# A nanobody against a RelE/ParE family toxin

The starting design was a nanobody that lay across a mostly helical face of its target, a RelE/ParE family toxin from a type II toxin-antitoxin system of an unclassified Erythrobacter. Nothing was measured: every structure and effect described here came from structure prediction. Numbering is sequential along each chain, without an antibody scheme.

Target, possibly a single domain: MRLVVRPSVRRDLALIWTDTANRWGIDQADAYVAAINARFGGIADFPSSYPEYRSKRAAFRKAASGEHLIFYVVTADRVEVVRVLHNRMDVDEMLG

Starting nanobody: EVQLVESGGGLVQAGGSLRLSCVASGITSGLSRMAWYRQPPGNERDWVATIRGDGTTYADSVKGRFTVSRDNAKNTLYLQMNSLEPEDTATYYCWDFTHLIWGQGTLVTVSS

Folding the sequences together gives this model.
Amino acid sequence: MRLVVRPSVRRDLALIWTDTANRWGIDQADAYVAAINARFGGIADFPSSYPEYRSKRAAFRKAASGEHLIFYVVTADRVEVVRVLHNRMDVDEMLG
Amino acid sequence: EVQLVESGGGLVQAGGSLRLSCVASGITSGLSRMAWYRQPPGNERDWVATIRGDGTTYADSVKGRFTVSRDNAKNTLYLQMNSLEPEDTATYYCWDFTHLIWGQGTLVTVSS
């Protein structure tokens, strides 16, 4: 299925990379973000394989990678990655 | 619209070499941060390497055998694969961190 990543995810990934690099170094940051990006491939290949998540405003699906959750929606002809959030964040607030 | 197209895959015997290409179209400012991934049959995608403006990083399993490079004038990312082993058999994908897109993939099969 076609994968679309919303622009907000670029910012999410940049912050994750920077925080990881500051704490554990550049090699770890590349590897950690690489695992998140690899999960985007799994989401595109099997979009119904991951648990549903319903917020106040909308229904999402979520896929885990490390300490982060990838929130996405499935439409008629594509999968849209909406956010990548730390698993300890207030997801309903962050999803809006 | 930005699109990535991988090519150069094929059948090669163990110990051989291949060079993969990933051509980006629809961009106006060249390539920035790019990566190669691979997906072995029946498995999840594995990271291979990342190329940034300030350097490259490789997965341990390919370090010393694979080299990433790019030609910004041609908007092309390369993966030179040497000393290929049967476990390198996979569909190889390129990824663009700026536009957050995958290519369609190119299949590499390494026979013993």

Binder R33 in CDR1 and T50, R52 and T57 in CDR2 gathered around target D30, with both arginines forming salt bridges to it. Framework Y37 and W47 covered target A31, A34 and A38, while binder E44 paired with target R39. In CDR3, W95 lay against target N37 and F40, the backbone of T98 hydrogen-bonded to target R10, and L100 met target V5, V9 and R10.

Each round mutated the reference, the best design up to that point.

## CDR1 and CDR3

Round 1 combined R33→H in CDR1 with W95→Y, F97→W and L100→E in CDR3, and was predicted to be strongly deleterious. No reliable binding geometry emerged. Giving up a salt bridge to target D30 and placing a carboxylate beside target V5 and V9 were both plausible liabilities.

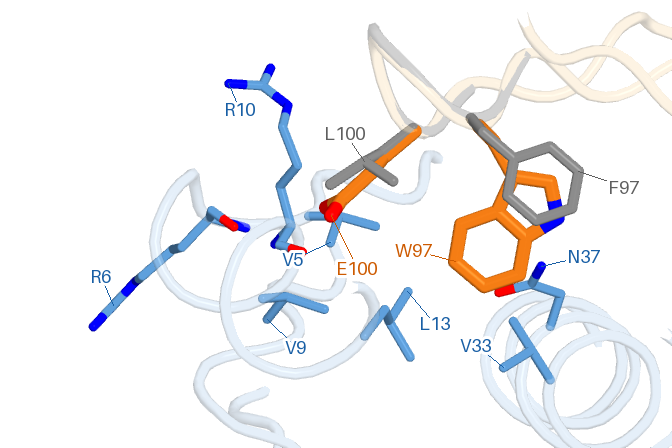
L100→E and F97→W overlaid on the reference pose near target V5, R10 and N37, with old side chains gray, new ones orange and target residues blue. Only one of the repeated predictions is pictured each time, with dashes for its possible hydrogen bonds; the discussion ignores those that don't recur across predictions.

Round 2 paired M34→A in CDR1 with T98→W in CDR3. It was superior by the score and became the reference. Binder position 34 made no lasting contact in either form. W98 kept the backbone hydrogen bond to target R10 and added packing against that residue, while binder Y37 gained a hydrogen bond to target N37. The broad indole was the likelier contributor, although it was not tested alone.

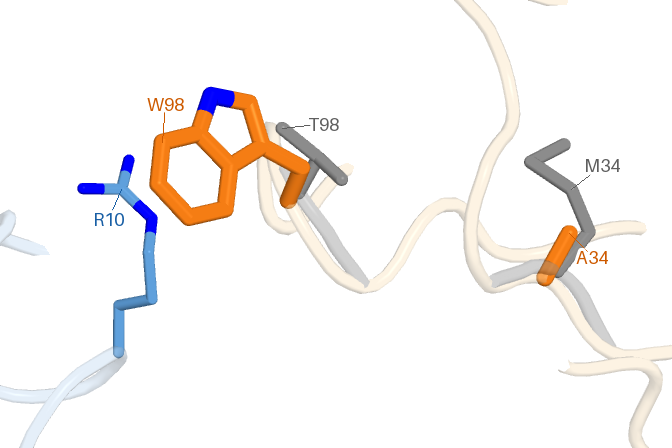
T98→W and M34→A, shown with target R10.

## The helix bearing target D30 and A34

Round 3 introduced R33→F, T50→I, F97→I and H99→R, a set expected to enhance affinity, and all four were carried forward. R33 had by then only grazed target W17, whereas F33 rested on target D30. I50 extended threonine's contact with D30 to target A34. I97 settled against target A34 and N37 where phenylalanine had hardly touched the surface, and R99 gained a backbone hydrogen bond to target R10.

Elsewhere, binder R45 formed a salt bridge with target D45 and W98 reached target L13, although binder Y37 and T57 lost hydrogen bonds to target N37 and D30. Closer nonpolar packing around the small target alanine may have outweighed those losses.

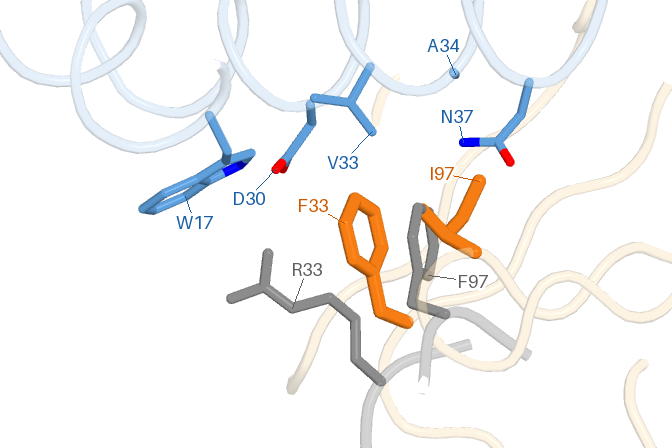
F97→I and R33→F beside target D30, V33, A34 and N37.

In round 4, F33→Y with I50→F was far inferior by the score, and the complex could not be placed with confidence. Both original residues had leaned on target D30, so enlarging them together may have crowded that part of the helix.

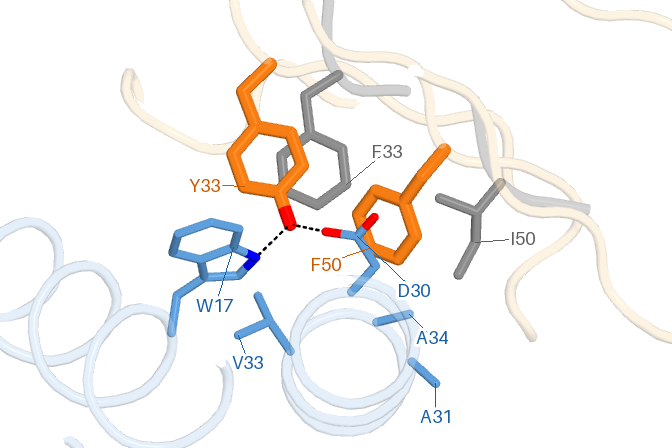
I50→F and F33→Y near target W17, D30 and A34.

Round 5 made the single mutation I50→V, which was predicted to be deleterious. One carbon shorter, valine only brushed target D30 and A34, and binder I97 also lost its packing on A34. New contacts from binder F33 and R52 to target W17, and from W47 to target A35, did not compensate. Isoleucine's extra reach appeared to matter.

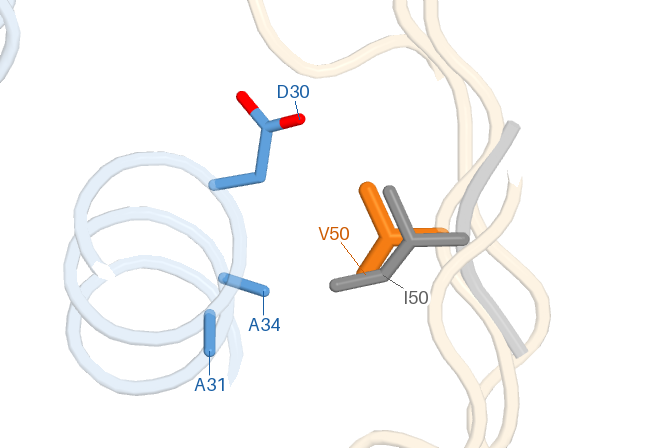
I50→V facing target D30, A31 and A34.

Round 6 tried F33→L, I50→V, I97→T and L100→R, which together were expected to reduce affinity sharply. No dependable pose was found. Besides shrinking the side chains that covered target D30 and A34, the set put a positive charge where L100 had met target V5, L13 and F40, and close to the like-charged target R10.

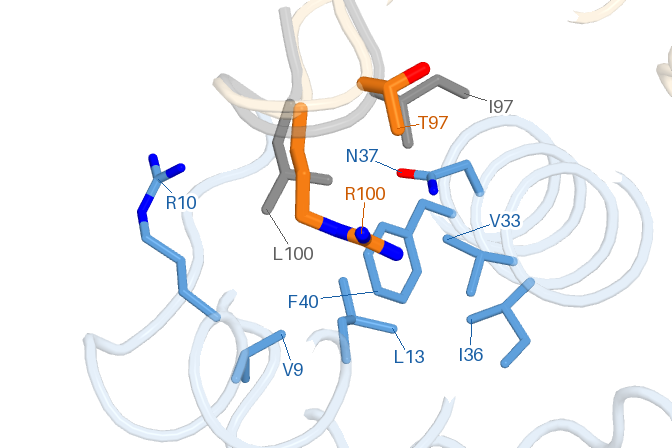
L100→R and I97→T superimposed on the reference pose, with target R10, L13, N37 and F40.

## The CDR loops around target W17

Round 7, comprising F33→R, I50→T, G55→S and W98→D, was predicted to be highly deleterious. The binder shifted on the target. R33 found no stable partner, T50 touched target D30 but not A34, and CDR2 position 55 remained out of contact. D98 made a backbone hydrogen bond to target R10 but gave up tryptophan's coverage of target L13, A14 and W17. Binder I97 and L100 also lost packing, suggesting a general loosening of the nonpolar interface.

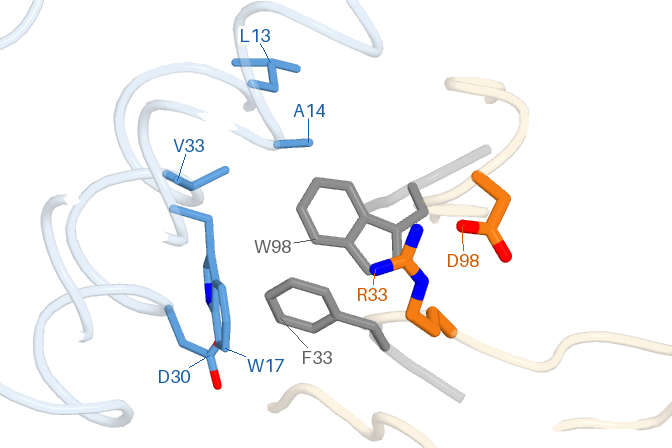
W98→D and F33→R with target L13, A14, W17 and D30.

The round 8 pair, W98→F and L100→M, ranked far below the reference by the score and yielded no trustworthy pose. Both replacements were hydrophobic, so greasiness alone evidently did not suffice. The smaller ring may have covered target L13, A14 and W17 less well, or flexible methionine may have fitted poorly between target V5 and F40.

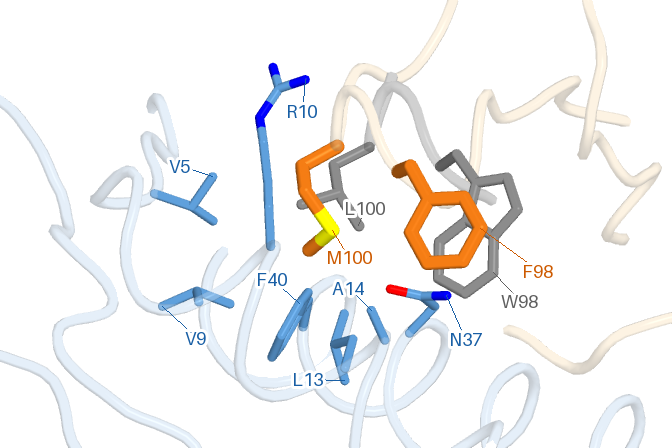
L100→M and W98→F among target V5, L13, A14 and F40.

Round 9 brought together F33→R, I50→T, T57→S and W98→T, and a large reduction in affinity was expected. The binding mode was uncertain. Three of these mutations restored starting residues, presumably surrendering the packing of I50 on target A34 and of W98 on target L13, A14 and W17.

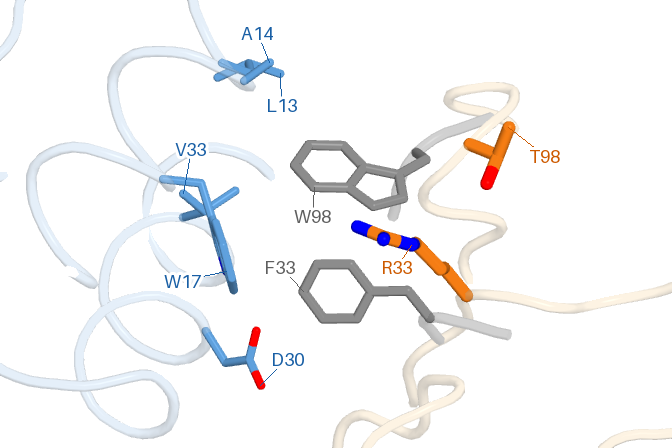
W98→T and F33→R near target L13, W17 and D30.

In round 10, F33→M, R52→Y, I97→S and W98→I were predicted to be severely deleterious, leaving no credible arrangement of the complex. Tyrosine could not reproduce the salt bridge from R52 to target D30, and smaller side chains at binder positions 97 and 98 offered less surface to the target helices. Their separate effects were unresolved.

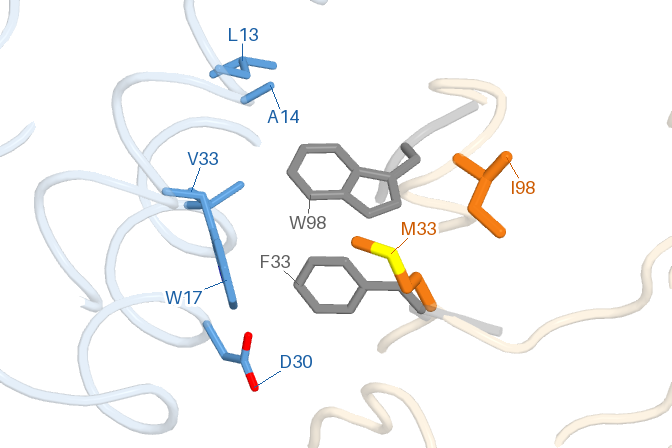
W98→I and F33→M laid onto the reference pose beside target L13, W17 and D30.

Round 11 changed only R52→M in CDR2 and was far inferior by the score. Arginine had both leaned on target D30 and paired with its charge. Methionine offered a long chain without the charged end, and the prediction no longer settled on a pose. This pointed to the salt bridge as an anchor.

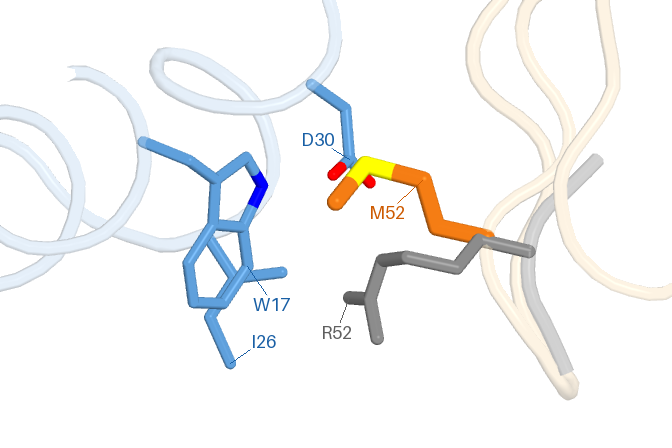
R52→M overlaid on the reference pose with target W17, I26 and D30.

For round 12, the combination F33→V, I50→V, R52→P and L100→R was expected to reduce affinity greatly. Again no reliable complex formed in the model. The set included two changes that had been costly alone, shortening I50 and removing R52, and it directed a charge toward target V5, L13 and F40.

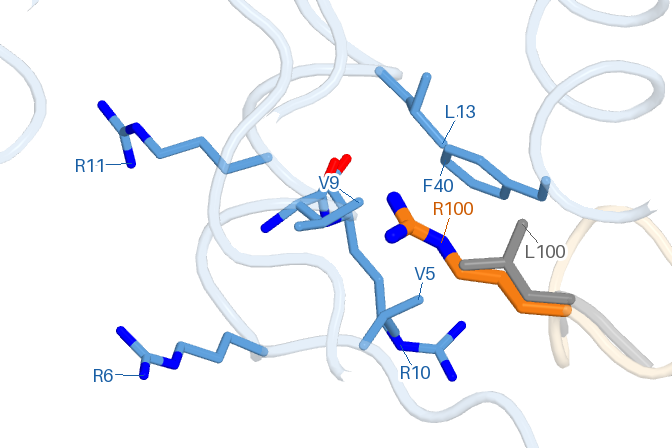
L100→R placed on the reference pose near target V5, R10, L13 and F40.

Round 13 tested T57→S in CDR2, which was predicted to be neutral and was not retained. Both side chains merely skimmed target D27, so threonine's methyl group seemed to contribute little at this edge. Binder W102 gained contact with target F40 without changing the outcome.

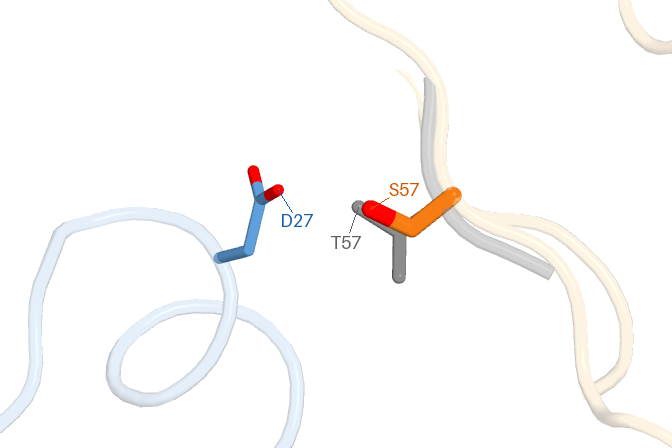
T57→S beside target D27.

## CDR3 from target R10 to F40

Round 14 joined S32→K in CDR1 to R99→H in CDR3 and was far inferior by the score. Binder position 32 stayed away from the target, and H99 preserved the backbone hydrogen bond to target R10. Yet binder I97, W98 and L100 lost packing on target A34, W17 and F40, respectively. The direct contacts did not explain the result, though an indirect change in loop seating might have.

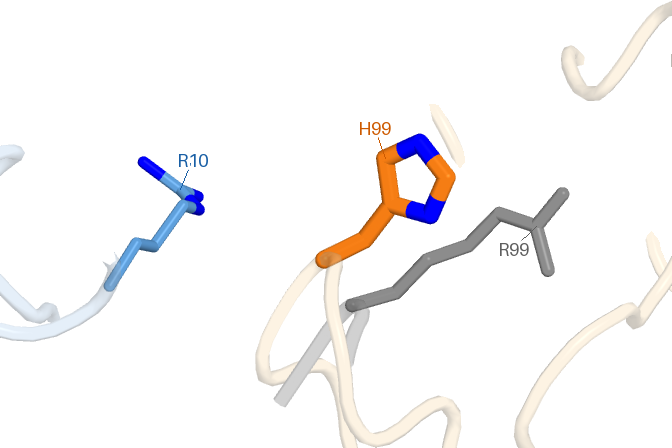
R99→H with target R10.

In round 15, L100→I alone was expected to enhance affinity substantially, and it became the reference. Isoleucine kept leucine's contacts with target V5, L13 and F40 but no longer pressed on target R10. Framework W102 gained packing on target F40 and G41, and binder R52 reached target W17. Because the two residues are isomers, shape was the likely cause: branching nearer the backbone may have seated CDR3 more snugly.

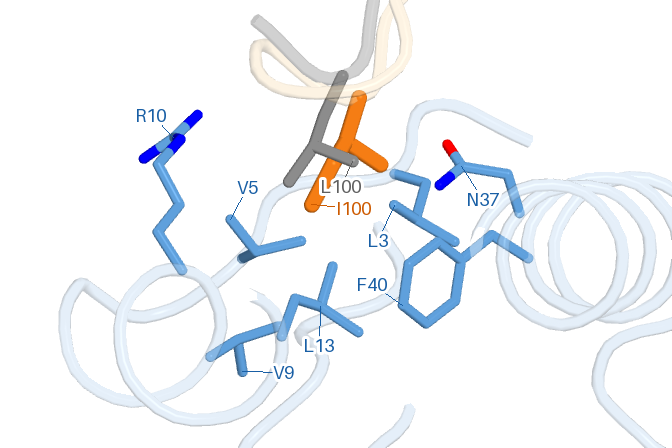
L100→I among target V5, R10, L13 and F40.

Round 16 combined F33→Y, D96→P, I97→L and R99→L and was predicted to be strongly deleterious. Y33 added a hydrogen bond to target D30, and L97 maintained packing on target A34 and N37. However, P96 lost aspartate's light touch on N37, L99 lost the backbone hydrogen bond to target R10, and binder W95 lost its hydrogen bond to N37 while gaining contact with target F40. Proline may have distorted CDR3, but no variant isolated it.

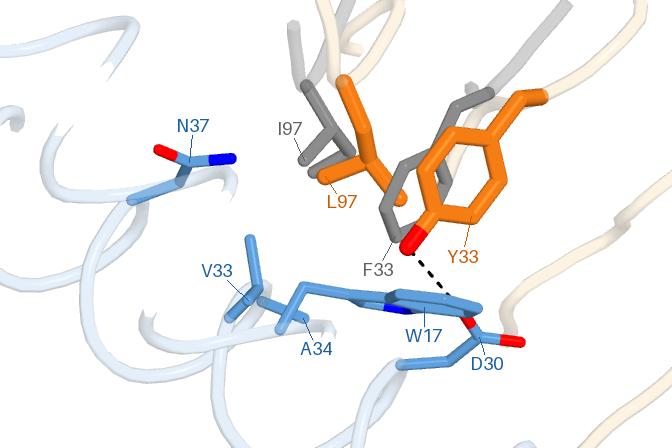
I97→L and F33→Y beside target D30, A34 and N37.

The round 17 mutations, F33→N, R52→K, D96→F and W98→L, were expected to reduce affinity markedly, and no convincing pose resulted. Lysine conserved the charge facing target D30 but lacked arginine's flat guanidinium group, while leucine offered less coverage of target L13, A14 and W17. Either could have contributed, as could the other two changes.

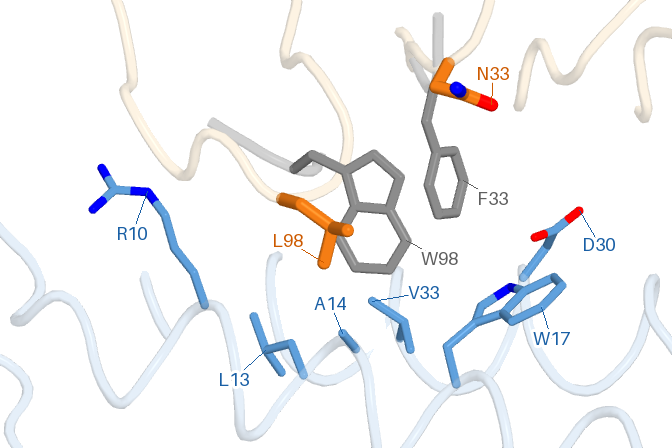
W98→L and F33→N near target R10, L13, W17 and D30.

Round 18 made R52→K, W95→L, W98→G and I100→L, a variant far inferior by the score, with no well-defined binding mode. It removed the indole that hydrogen-bonded to target N37 and the one covering target L13, A14 and W17. It also reversed the isoleucine mutation beside target F40, itself a large predicted loss.

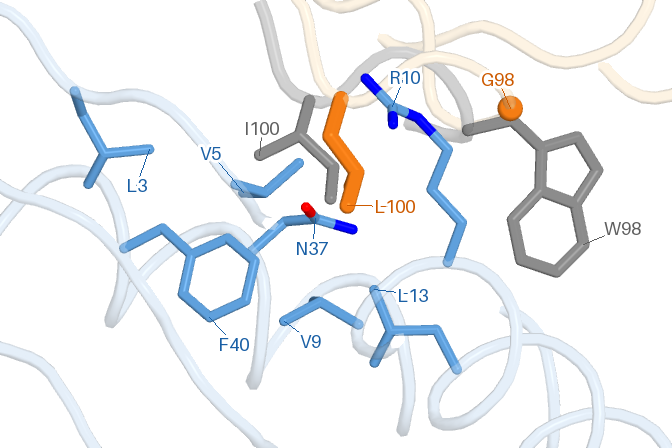
I100→L and W98→G with target V5, R10, L13 and F40.

## The interface as a whole

The best design was that of round 15, carrying R33→F, M34→A, T50→I, F97→I, T98→W, H99→R and L100→I. It was far superior to the start by the score, and its interface was predicted with confidence.

Final nanobody: EVQLVESGGGLVQAGGSLRLSCVASGITSGLSFAAWYRQPPGNERDWVAIIRGDGTTYADSVKGRFTVSRDNAKNTLYLQMNSLEPEDTATYYCWDIWRIIWGQGTLVTVSS

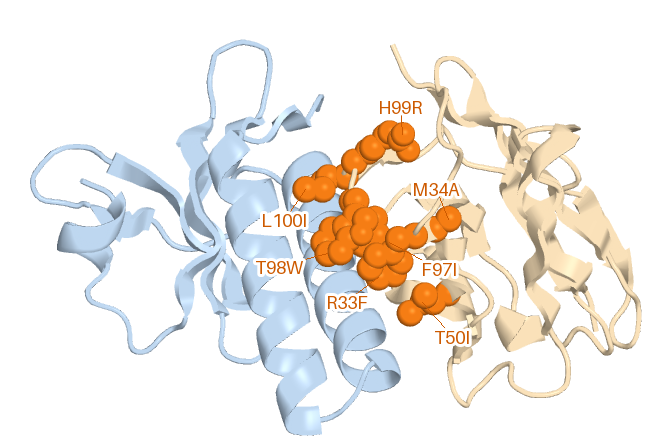
The final complex, with the target pale blue, the binder pale orange and side chains that differ from the start as orange spheres.

The predictions favored closely fitted nonpolar side chains flanked by salt bridges. Single mutations gave the firmest guidance: arginine at binder position 52 to pair with target D30, isoleucine at 50 to reach target A34, and isoleucine at 100 against target V5, L13 and F40. Binder position 57 tolerated serine.

Combined mutations supported, less directly, tryptophan at binder position 98 across target L13, A14 and W17, phenylalanine at 33 on target D30, isoleucine at 97 on target A34 and N37, and arginine at 99 beside target R10. Binder W95 and framework Y37, W47 and W102 completed the packing, while E44 and R45 paired with target R39 and D45.

The predictions disfavored removing the charge at binder position 52 or shortening position 50. Every variant that replaced W98, or put a charge at position 100, also fared badly, though always alongside other mutations. On this surface, even exchanging one hydrophobic residue for a close relative could matter greatly.